Designing a nanobody against a bacterial transketolase C-terminal domain protein

A tyrosine sits on a strand of the target, a bacterial protein containing a transketolase C-terminal domain, and two loops of the starting nanobody meet over its ring. Nearby lie a helix rich in lysine and glutamate and a loop near the start of the target's chain. Nothing here is tested at the bench: every structure and every effect on binding is computed.

Target sequence: MTSTDRYQKEEPFKIGKAIKYREGSDITIISTGIMLDESLKAAGELEKQGVSAELLHIHTIKPIDKEAIIASAAKTKHVITVEEHSIIGGLGSAVAEVLSENQPAKLRRIGTNDRFGVSGKMDELLDLFELRAHRIISTANELLGHRVTS

Starting nanobody: QVQLQESGGGLVQAGGSLRLSCAASGRTSSIAVVGWFRQAPGKEREFVAAISWYPGNTYDADSVKGRFAISRDNAKNTVYLQMNSLKPEDTAVYYCAANYLYYLPIREEDVDYWGQGTQVTVSS

The two are predicted to dock like this:
């Protein structure tokens, strides 16, 4: 079941507006594209560990919801971006620009890192690029200065 | 560390309406999804409806689609189940359920917190 198959009624998205999926105070996770499901899993597991994670899902990078990013970063001071593409020229870069010009925060960007020429089933590609909940969780704990287990 | 308290159950005639409430207390920031299950006598507990705390996405079981509507009031930490056009087969104990993880529909084995249940009886 994909994330889109999980909803019979959902809030309409608006161009340039992020959708909050979880309210949090310790760290902000910003996802785009197909990374919503893994980010939801990660945020839930972080909560079980006592880490309050905010989750914003961004449909539109141009224009990006600057106001939502700034407000969340001001609260949490720690931001992770998650995308199924290269972090160069995508979500991570756009968020880095917003933060650097408006609201400094510690940032980590999770993506494919420009690996080319790979094809396969979606689950296999997510595993190959390490785009799973456990990477988001370990990155969050590292960013927060918590002990990270391998 | 989350407590769920149901209210609003009772006896109603077929075709009537009831509104169930589920008030959450304790560490409510941990909840991603809240929903309802029901268990009729001699039957297994079944999913009815669920709503995400954010952004408010819903999922209704086919057996109640169009008749039941789930909603939430995040300021009151409360979820509501509006039950219309009630039928005798809707007679059951209704349980509020909450989950850390963002699943719609909620599977019974994935529920992190249960309420104590409230009886709904629909007379013919």
């Amino acid at each position: 079941m994909t994330s889109t198959d999980r909803y019979q009624k959902e809030e309409p998205f608006k161009i340039g507006k992020a959708i909050k999926y979880r309210e949090g105070s310790d760290i902000t996770i910003i996802s785009t594209g197909i990374m919503l499901d893994e980010s939801l899993k990660a945020a839930g597991e972080l909560e079980k560990q006592g880490v309050s994670a905010e989750l914003l899902h961004i449909h539109t990078i141009k224009p990006i919801d600057k106001e939502a990013i700034i407000a969340s970063a001001a609260k949490t001071k720690h931001v992770i971006t998650v995308e199924e593409h290269s972090i160069i020229g995508g979500l991570g870069s756009a968020v880095a620009e917003v933060l650097s010009e408006n609201q400094p925060a510690k940032l980590r960007r999770i993506g494919t890192n420009d690996r080319f020429g790979v094809s396969g089933k979606m689950d296999e590609l997510l595993d190959l690029f390490e785009l799973r909940a456990h990477r988001i969780i370990s990155t969050a704990n590292e960013l927060l200065g918590h002990r990270v287990t391998s | 560390q989350v407590q769920l308290q149901e209210s609003g159950g009772g006896l109603v005639q077929a075709g009537g309406s009831l509104r169930l409430s589920c008030a959450a207390s304790g560490r409510t920031s941990s909840i991603a999804v809240v929903g309802w299950f029901r268990q009729a006598p001699g039957k297994e507990r079944e999913f009815v409806a669920a709503i995400s705390w954010y952004p408010g996405n819903t999922y209704d079981a086919d057996s109640v689609k169009g008749r039941f509507a789930i909603s939430r009031d995040n300021a009151k930490n409360t979820v509501y189940l509006q039950m219309n056009s009630l039928k005798p087969e809707d007679t059951a104990v209704y349980y509020c359920a909450a989950n850390y993880l963002y699943y719609l529909p909620i599977r019974e084995e994935d529920v992190d917190y249960w309420g104590q249940g409230t009886q709904v009886t629909v007379s013919s």

Residues are numbered sequentially along each chain, not by an antibody scheme. The tyrosine is the target's Y21, and against it rest the binder's Y54 and P55, from CDR2, and Y102, from CDR3. Each step changes the binder and is compared with the parent, the best design up to that point.

1. Problem: Does Y102W, in CDR3, send predicted binding up, send it down or leave it flat? Solution: Up. The tyrosine lies against the target's Y21 and L40, and tryptophan keeps both while also reaching Q8. Its larger ring probably covers more of this greasy patch between strand and helix. The variant becomes the parent.

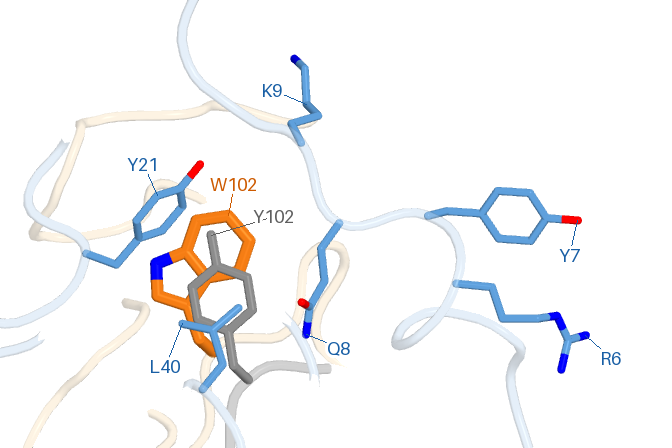
Y102W among the target's Q8, Y21 and L40, with the old side chain gray, the new one orange and target residues blue. Each close-up shows one of several predicted models, with close polar atoms joined by dashes; the description keeps to bonds found in a majority of the models.

2. Problem: With I31L in CDR1 and L104I in CDR3, is the binder expected to hold more tightly or more loosely? Solution: Far more loosely. In the parent, I31 only grazes the target's R22, and L104 grazes Y7. The variant has no dependable pose. Such light contacts do not explain the loss, and neither change can be singled out. The parent stays.

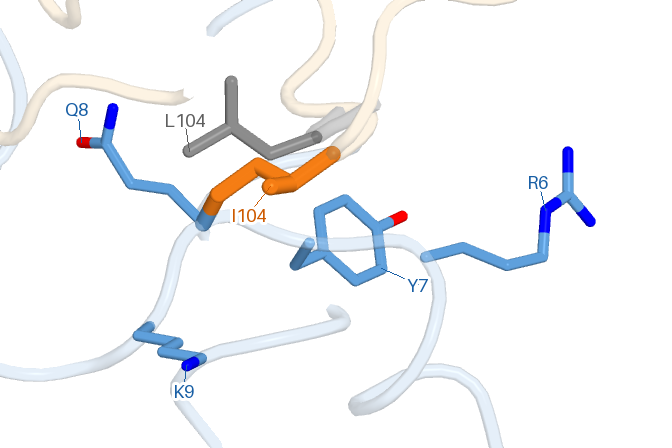
L104I beside the target's R6, Y7, Q8 and K9.

3. Problem: What is the predicted effect of N57H in CDR2 together with R107S in CDR3? Solution: Negative. N57 makes a hydrogen bond to the backbone of the target's K9, whereas histidine leans on E10, E11 and Y21. Position 107 has no lasting contact with either side chain. The lost bond or the lost positive charge might matter, but the two are not separated. We keep the parent.

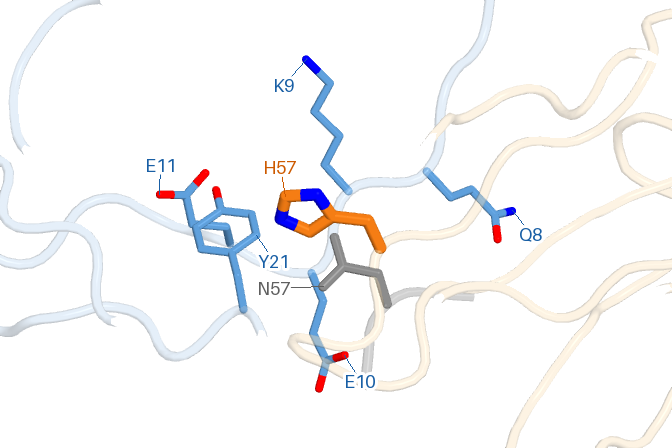
N57H near the target's K9, E10, E11 and Y21.

4. Problem: True or false: N57D is predicted to outperform the parent? Solution: False, it falls far short. The parent's bond to the target's K9 backbone gives way to an uncertain pose. Aspartate has nearly the shape of asparagine, but it cannot donate a hydrogen bond, and it brings a negative charge toward the target's E10 and E11. Repulsion is a plausible cause, and the change is dropped.

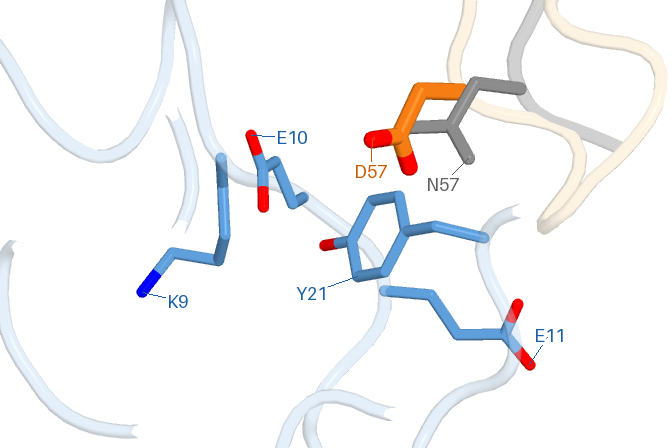
N57D beside the target's K9, E10 and E11.

5. Problem: Up, down or flat: where does N57R take computed binding? Solution: Down. Arginine might seem a natural partner for the target's glutamates, yet no reliable pose replaces the one with the K9 backbone bond. Since histidine also appears in a losing variant, bulk may be unwelcome here. The parent is unchanged.

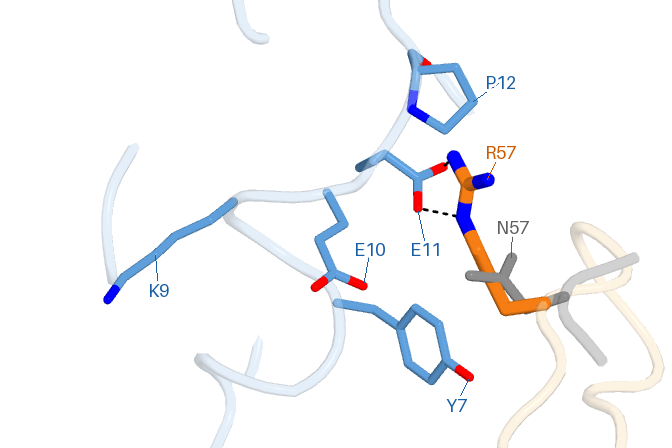
N57R near the target's Y7, K9, E10 and E11.

6. Problem: Should Y103W, in CDR3, make the modelled grip tighter or looser? Solution: Much looser. Y103 has no persistent contact with the target, and with tryptophan the binder cannot be placed with confidence. The contacts offer no explanation, though a larger ring could disturb the loop that presents W102. The change is discarded.

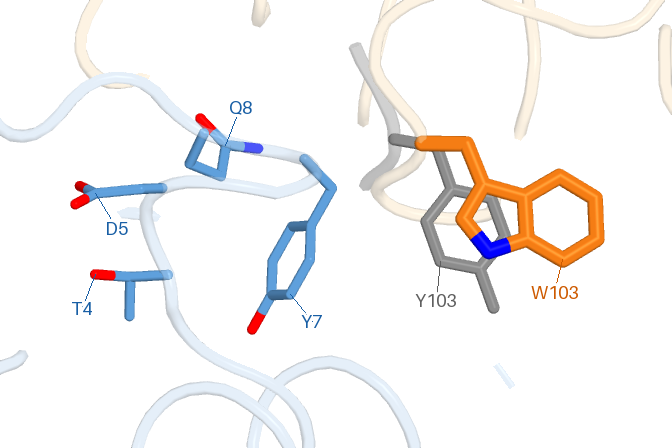
Y103W near the target's T4, D5, Y7 and Q8.

7. Problem: What verdict describes the expected effect of S29F in CDR1 with P55L in CDR2? Solution: Negative, and strongly so. S29 just brushes the target's R22, E23 and E47, while P55 sits against I19 and Y21. The variant's position is unresolved. Phenylalanine could crowd a charged surface, or losing proline could loosen a well-fitted turn; the pair cannot tell us which. Neither is kept.

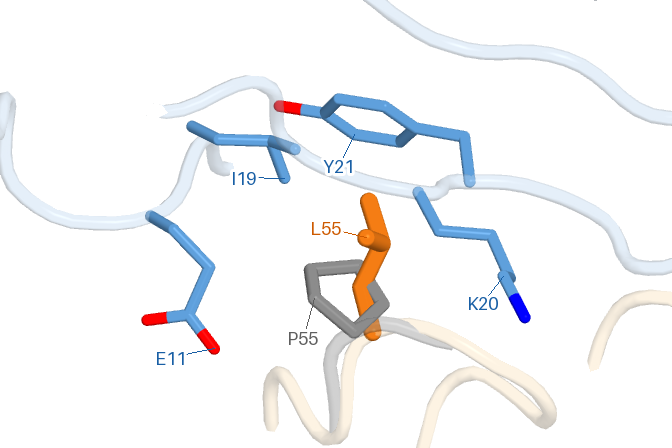
P55L, laid onto the parent's pose, beside the target's I19, K20 and Y21.

8. Problem: Y54H in CDR2 plus Y100E in CDR3 beats the parent in predicted binding: true or false? Solution: False, it trails badly. Y54 lies along the target's K20 through E23 and hydrogen-bonds to E23. Y100 bonds through its backbone to R22 and rests on K48. With both rings replaced, no convincing pose emerges. Either change could cost packing, and both are set aside.

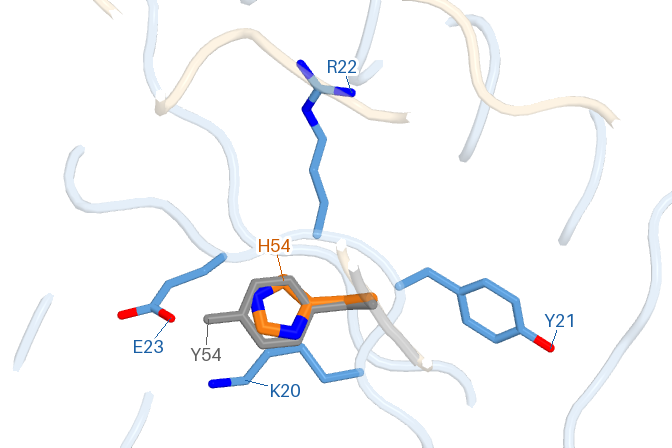
Y54H, laid onto the parent's pose, along the target's K20, Y21, R22 and E23.

9. Problem: Does computed binding rise, fall or hold level with S30D in CDR1? Solution: It falls steeply. S30 makes a backbone hydrogen bond to the target's R22, and the aspartate variant has no settled pose. Although that arginine might seem to invite an acid, the target's E47 is also close, so a larger, negative side chain may be crowded and repelled. Serine stays.

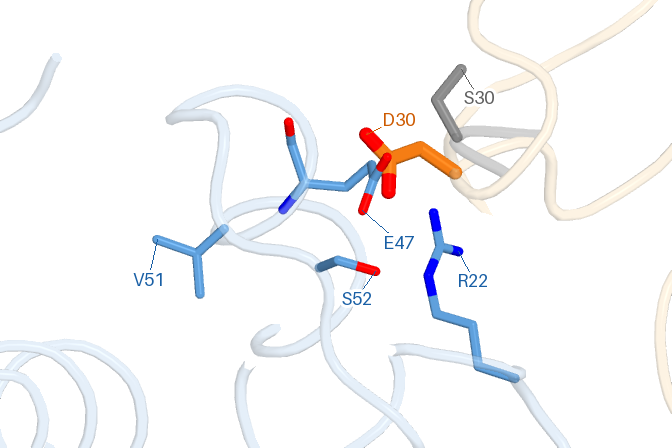
S30D, laid onto the parent's pose, near the target's R22 and E47.

10. Problem: Would you expect L101Y, in CDR3, to bind more tightly or more loosely? Solution: More tightly, by prediction. Leucine touches only G44 on the target's helix. Tyrosine keeps that contact, extends over E45 and K48, and hydrogen-bonds to E45. Glycine leaves an open spot on a helix, which likely suits a flat ring whose hydroxyl can reach the polar rim. This is the new parent.

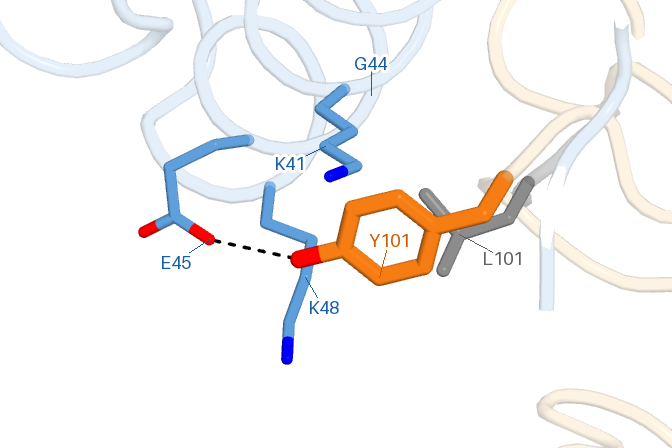
L101Y against the target's G44, E45 and K48.

11. Problem: How does N57S affect predicted binding? Solution: Neutral. In the current parent, N57 rests on the target's E10, and serine merely skims K9 and E11. Asparagine's particular contacts therefore seem dispensable. Across the variants tried, this position appears to prefer something small and uncharged. With nothing gained, N57 remains.

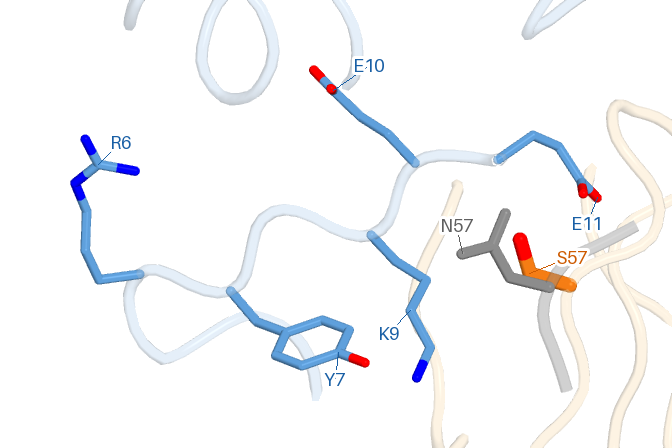
N57S near the target's K9, E10 and E11.

12. Problem: True or false: Y54D alone is computed to improve on the parent? Solution: False, it does far worse. The tyrosine spans the target's K20 through E23, and without it the pose is in doubt. Aspartate offers little packing surface and would put an acid by E23, the former hydrogen-bond partner. Step 8 is consistent with this need for tyrosine, which we retain.

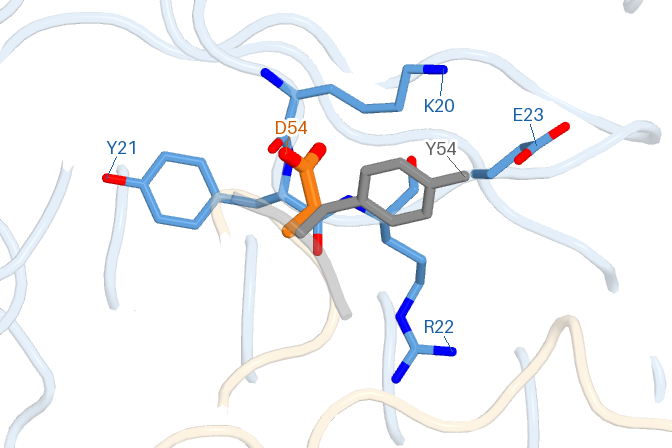
Y54D, laid onto the parent's pose, by the target's K20, Y21, R22 and E23.

13. Problem: Is modelled binding up, down or flat with S30V? Solution: Down. The backbone bond to the target's R22 survives, but serine's contact with E47 disappears, and the binder's N57 picks up a contact with the target's Y7. As with aspartate, a side chain larger than serine seems to fit poorly here. The parent stands.

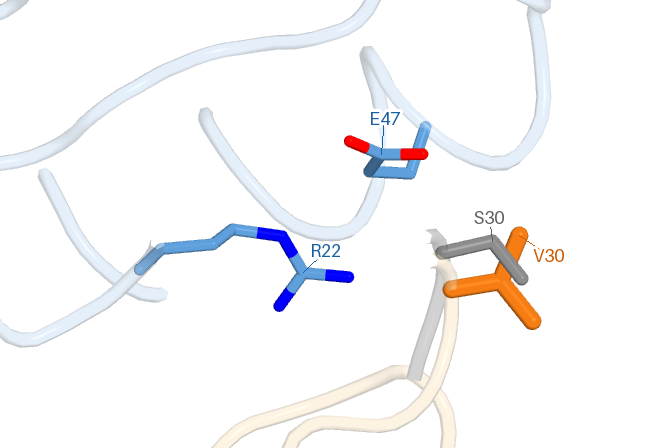
S30V beside the target's R22 and E47.

14. Problem: Tighter or looser: what is predicted for Y100F with L104I, both in CDR3? Solution: Looser by a wide margin. Y100 has its backbone bond to the target's R22 and lies on K48, while L104 now has no regular contact. The variant yields no trustworthy pose. L104I also appears in step 2, which makes it a suspect, but it is never tested alone. Both changes are dropped.

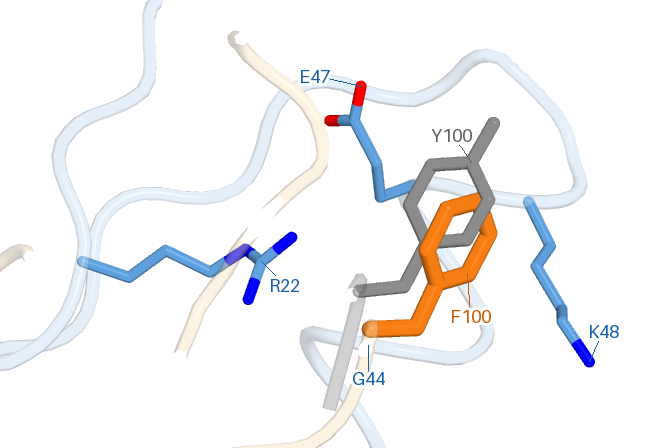
Y100F among the target's R22, G44, E47 and K48.

15. Problem: Give a verdict on the computed effect of Y100I with Y103E, both in CDR3. Solution: Positive. Isoleucine preserves the backbone bond to the target's R22 and the contact with K48, and adds G44 and E47. Position 103 still makes no steady contact. Elsewhere, the binder's W102 gains a hydrogen bond to the Y21 backbone, and its D112 forms a salt bridge with K48. The compact side chain may let the loop settle against the helix, but the credit belongs to the pair. Both changes enter the parent.

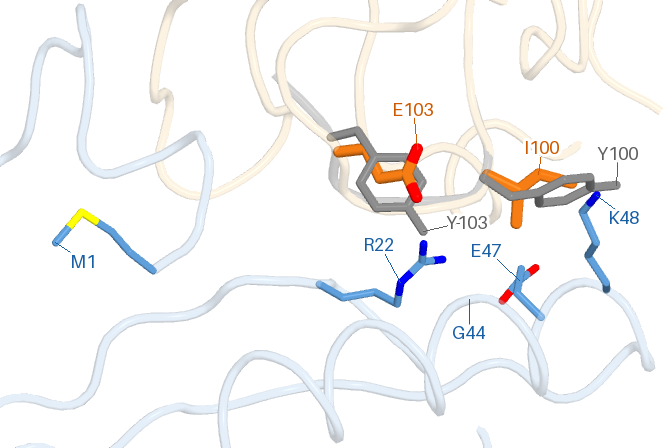
Y100I and Y103E, shown with the target's R22, G44, E47 and K48.

16. Problem: True or false: G56R, in CDR2, should outdo the parent in predicted binding? Solution: False, it underperforms. Glycine has no stable contact, and arginine only brushes the target's K9, E10 and E11, forming no salt bridge. The binder's N57 gains a contact with E10, but W102 loses its bond to the Y21 backbone. The turn may depend on glycine's flexibility, and G56 is kept.

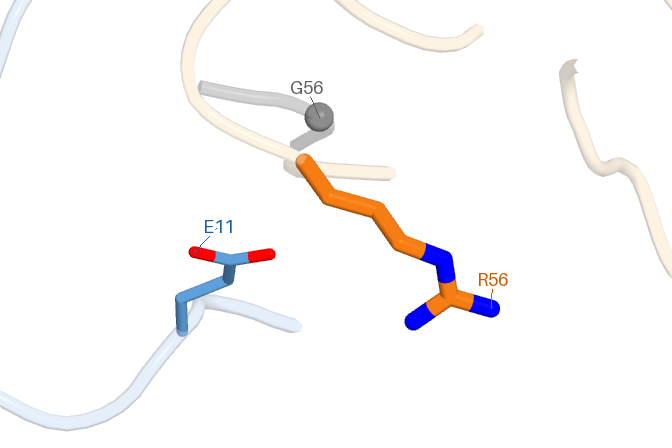
G56R near the target's E11.

17. Problem: Do Y101R and W102Q together move expected binding up, down or not at all? Solution: Far down. Arginine forms a salt bridge with the target's E45, but gives up G44 and lies against the like-charged K48. Glutamine keeps L40 but loses both the packing on Y21 and the bond to its backbone. The binder's N57 gains contacts with E10 and E11, while its Y59 leaves R6. A salt bridge apparently cannot repay the loss of both rings, though each change's share is unknown. The parent holds.

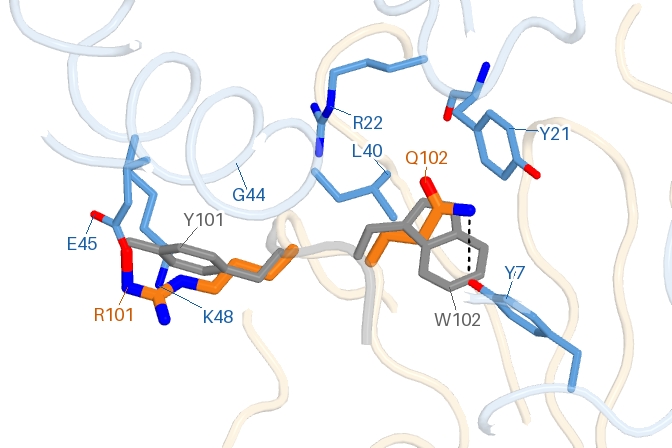
Y101R and W102Q among the target's Y21, L40, G44, E45 and K48.

The best design overall is that of step 15, carrying Y100I, L101Y, W102 in place of tyrosine, and Y103E. It is predicted to bind far better than the start, and its modelled interface is confident.

Final nanobody: QVQLQESGGGLVQAGGSLRLSCAASGRTSSIAVVGWFRQAPGKEREFVAAISWYPGNTYDADSVKGRFAISRDNAKNTVYLQMNSLKPEDTAVYYCAANIYWELPIREEDVDYWGQGTQVTVSS

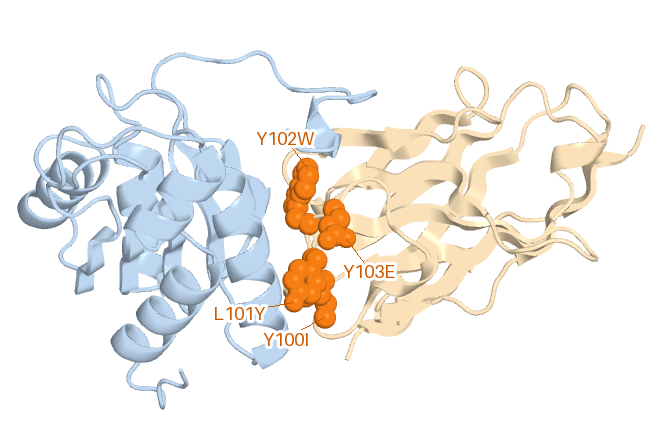
The whole final complex, with the target pale blue, the binder pale orange and side chains that differ from the start as orange spheres.

What, then, does this target want? The predictions favor a CDR3 that covers the surface between strand and helix: tryptophan at 102 on the target's Y21 and L40, tyrosine at 101 over G44 with a hydrogen bond to E45, and isoleucine at 100 against the helix, supported only in company with glutamate at 103. At the edges, the binder's R27 and D112 pair with the target's E47 and K48, and its Y59 and K65 rest on the target's R6 and Y7.

They also favor keeping tyrosine at 54 along the strand, with P55 and G56 beside it, serine at 30 by the target's R22, and a small neutral residue at 57. They count against aspartate at 30, 54 or 57, valine at 30, arginine at 56 or 57, tryptophan at 103 and, less certainly, isoleucine at 104. Charged as this surface is, the predictions favor close packing and well-placed hydrogen bonds over charges added where both signs lie close together.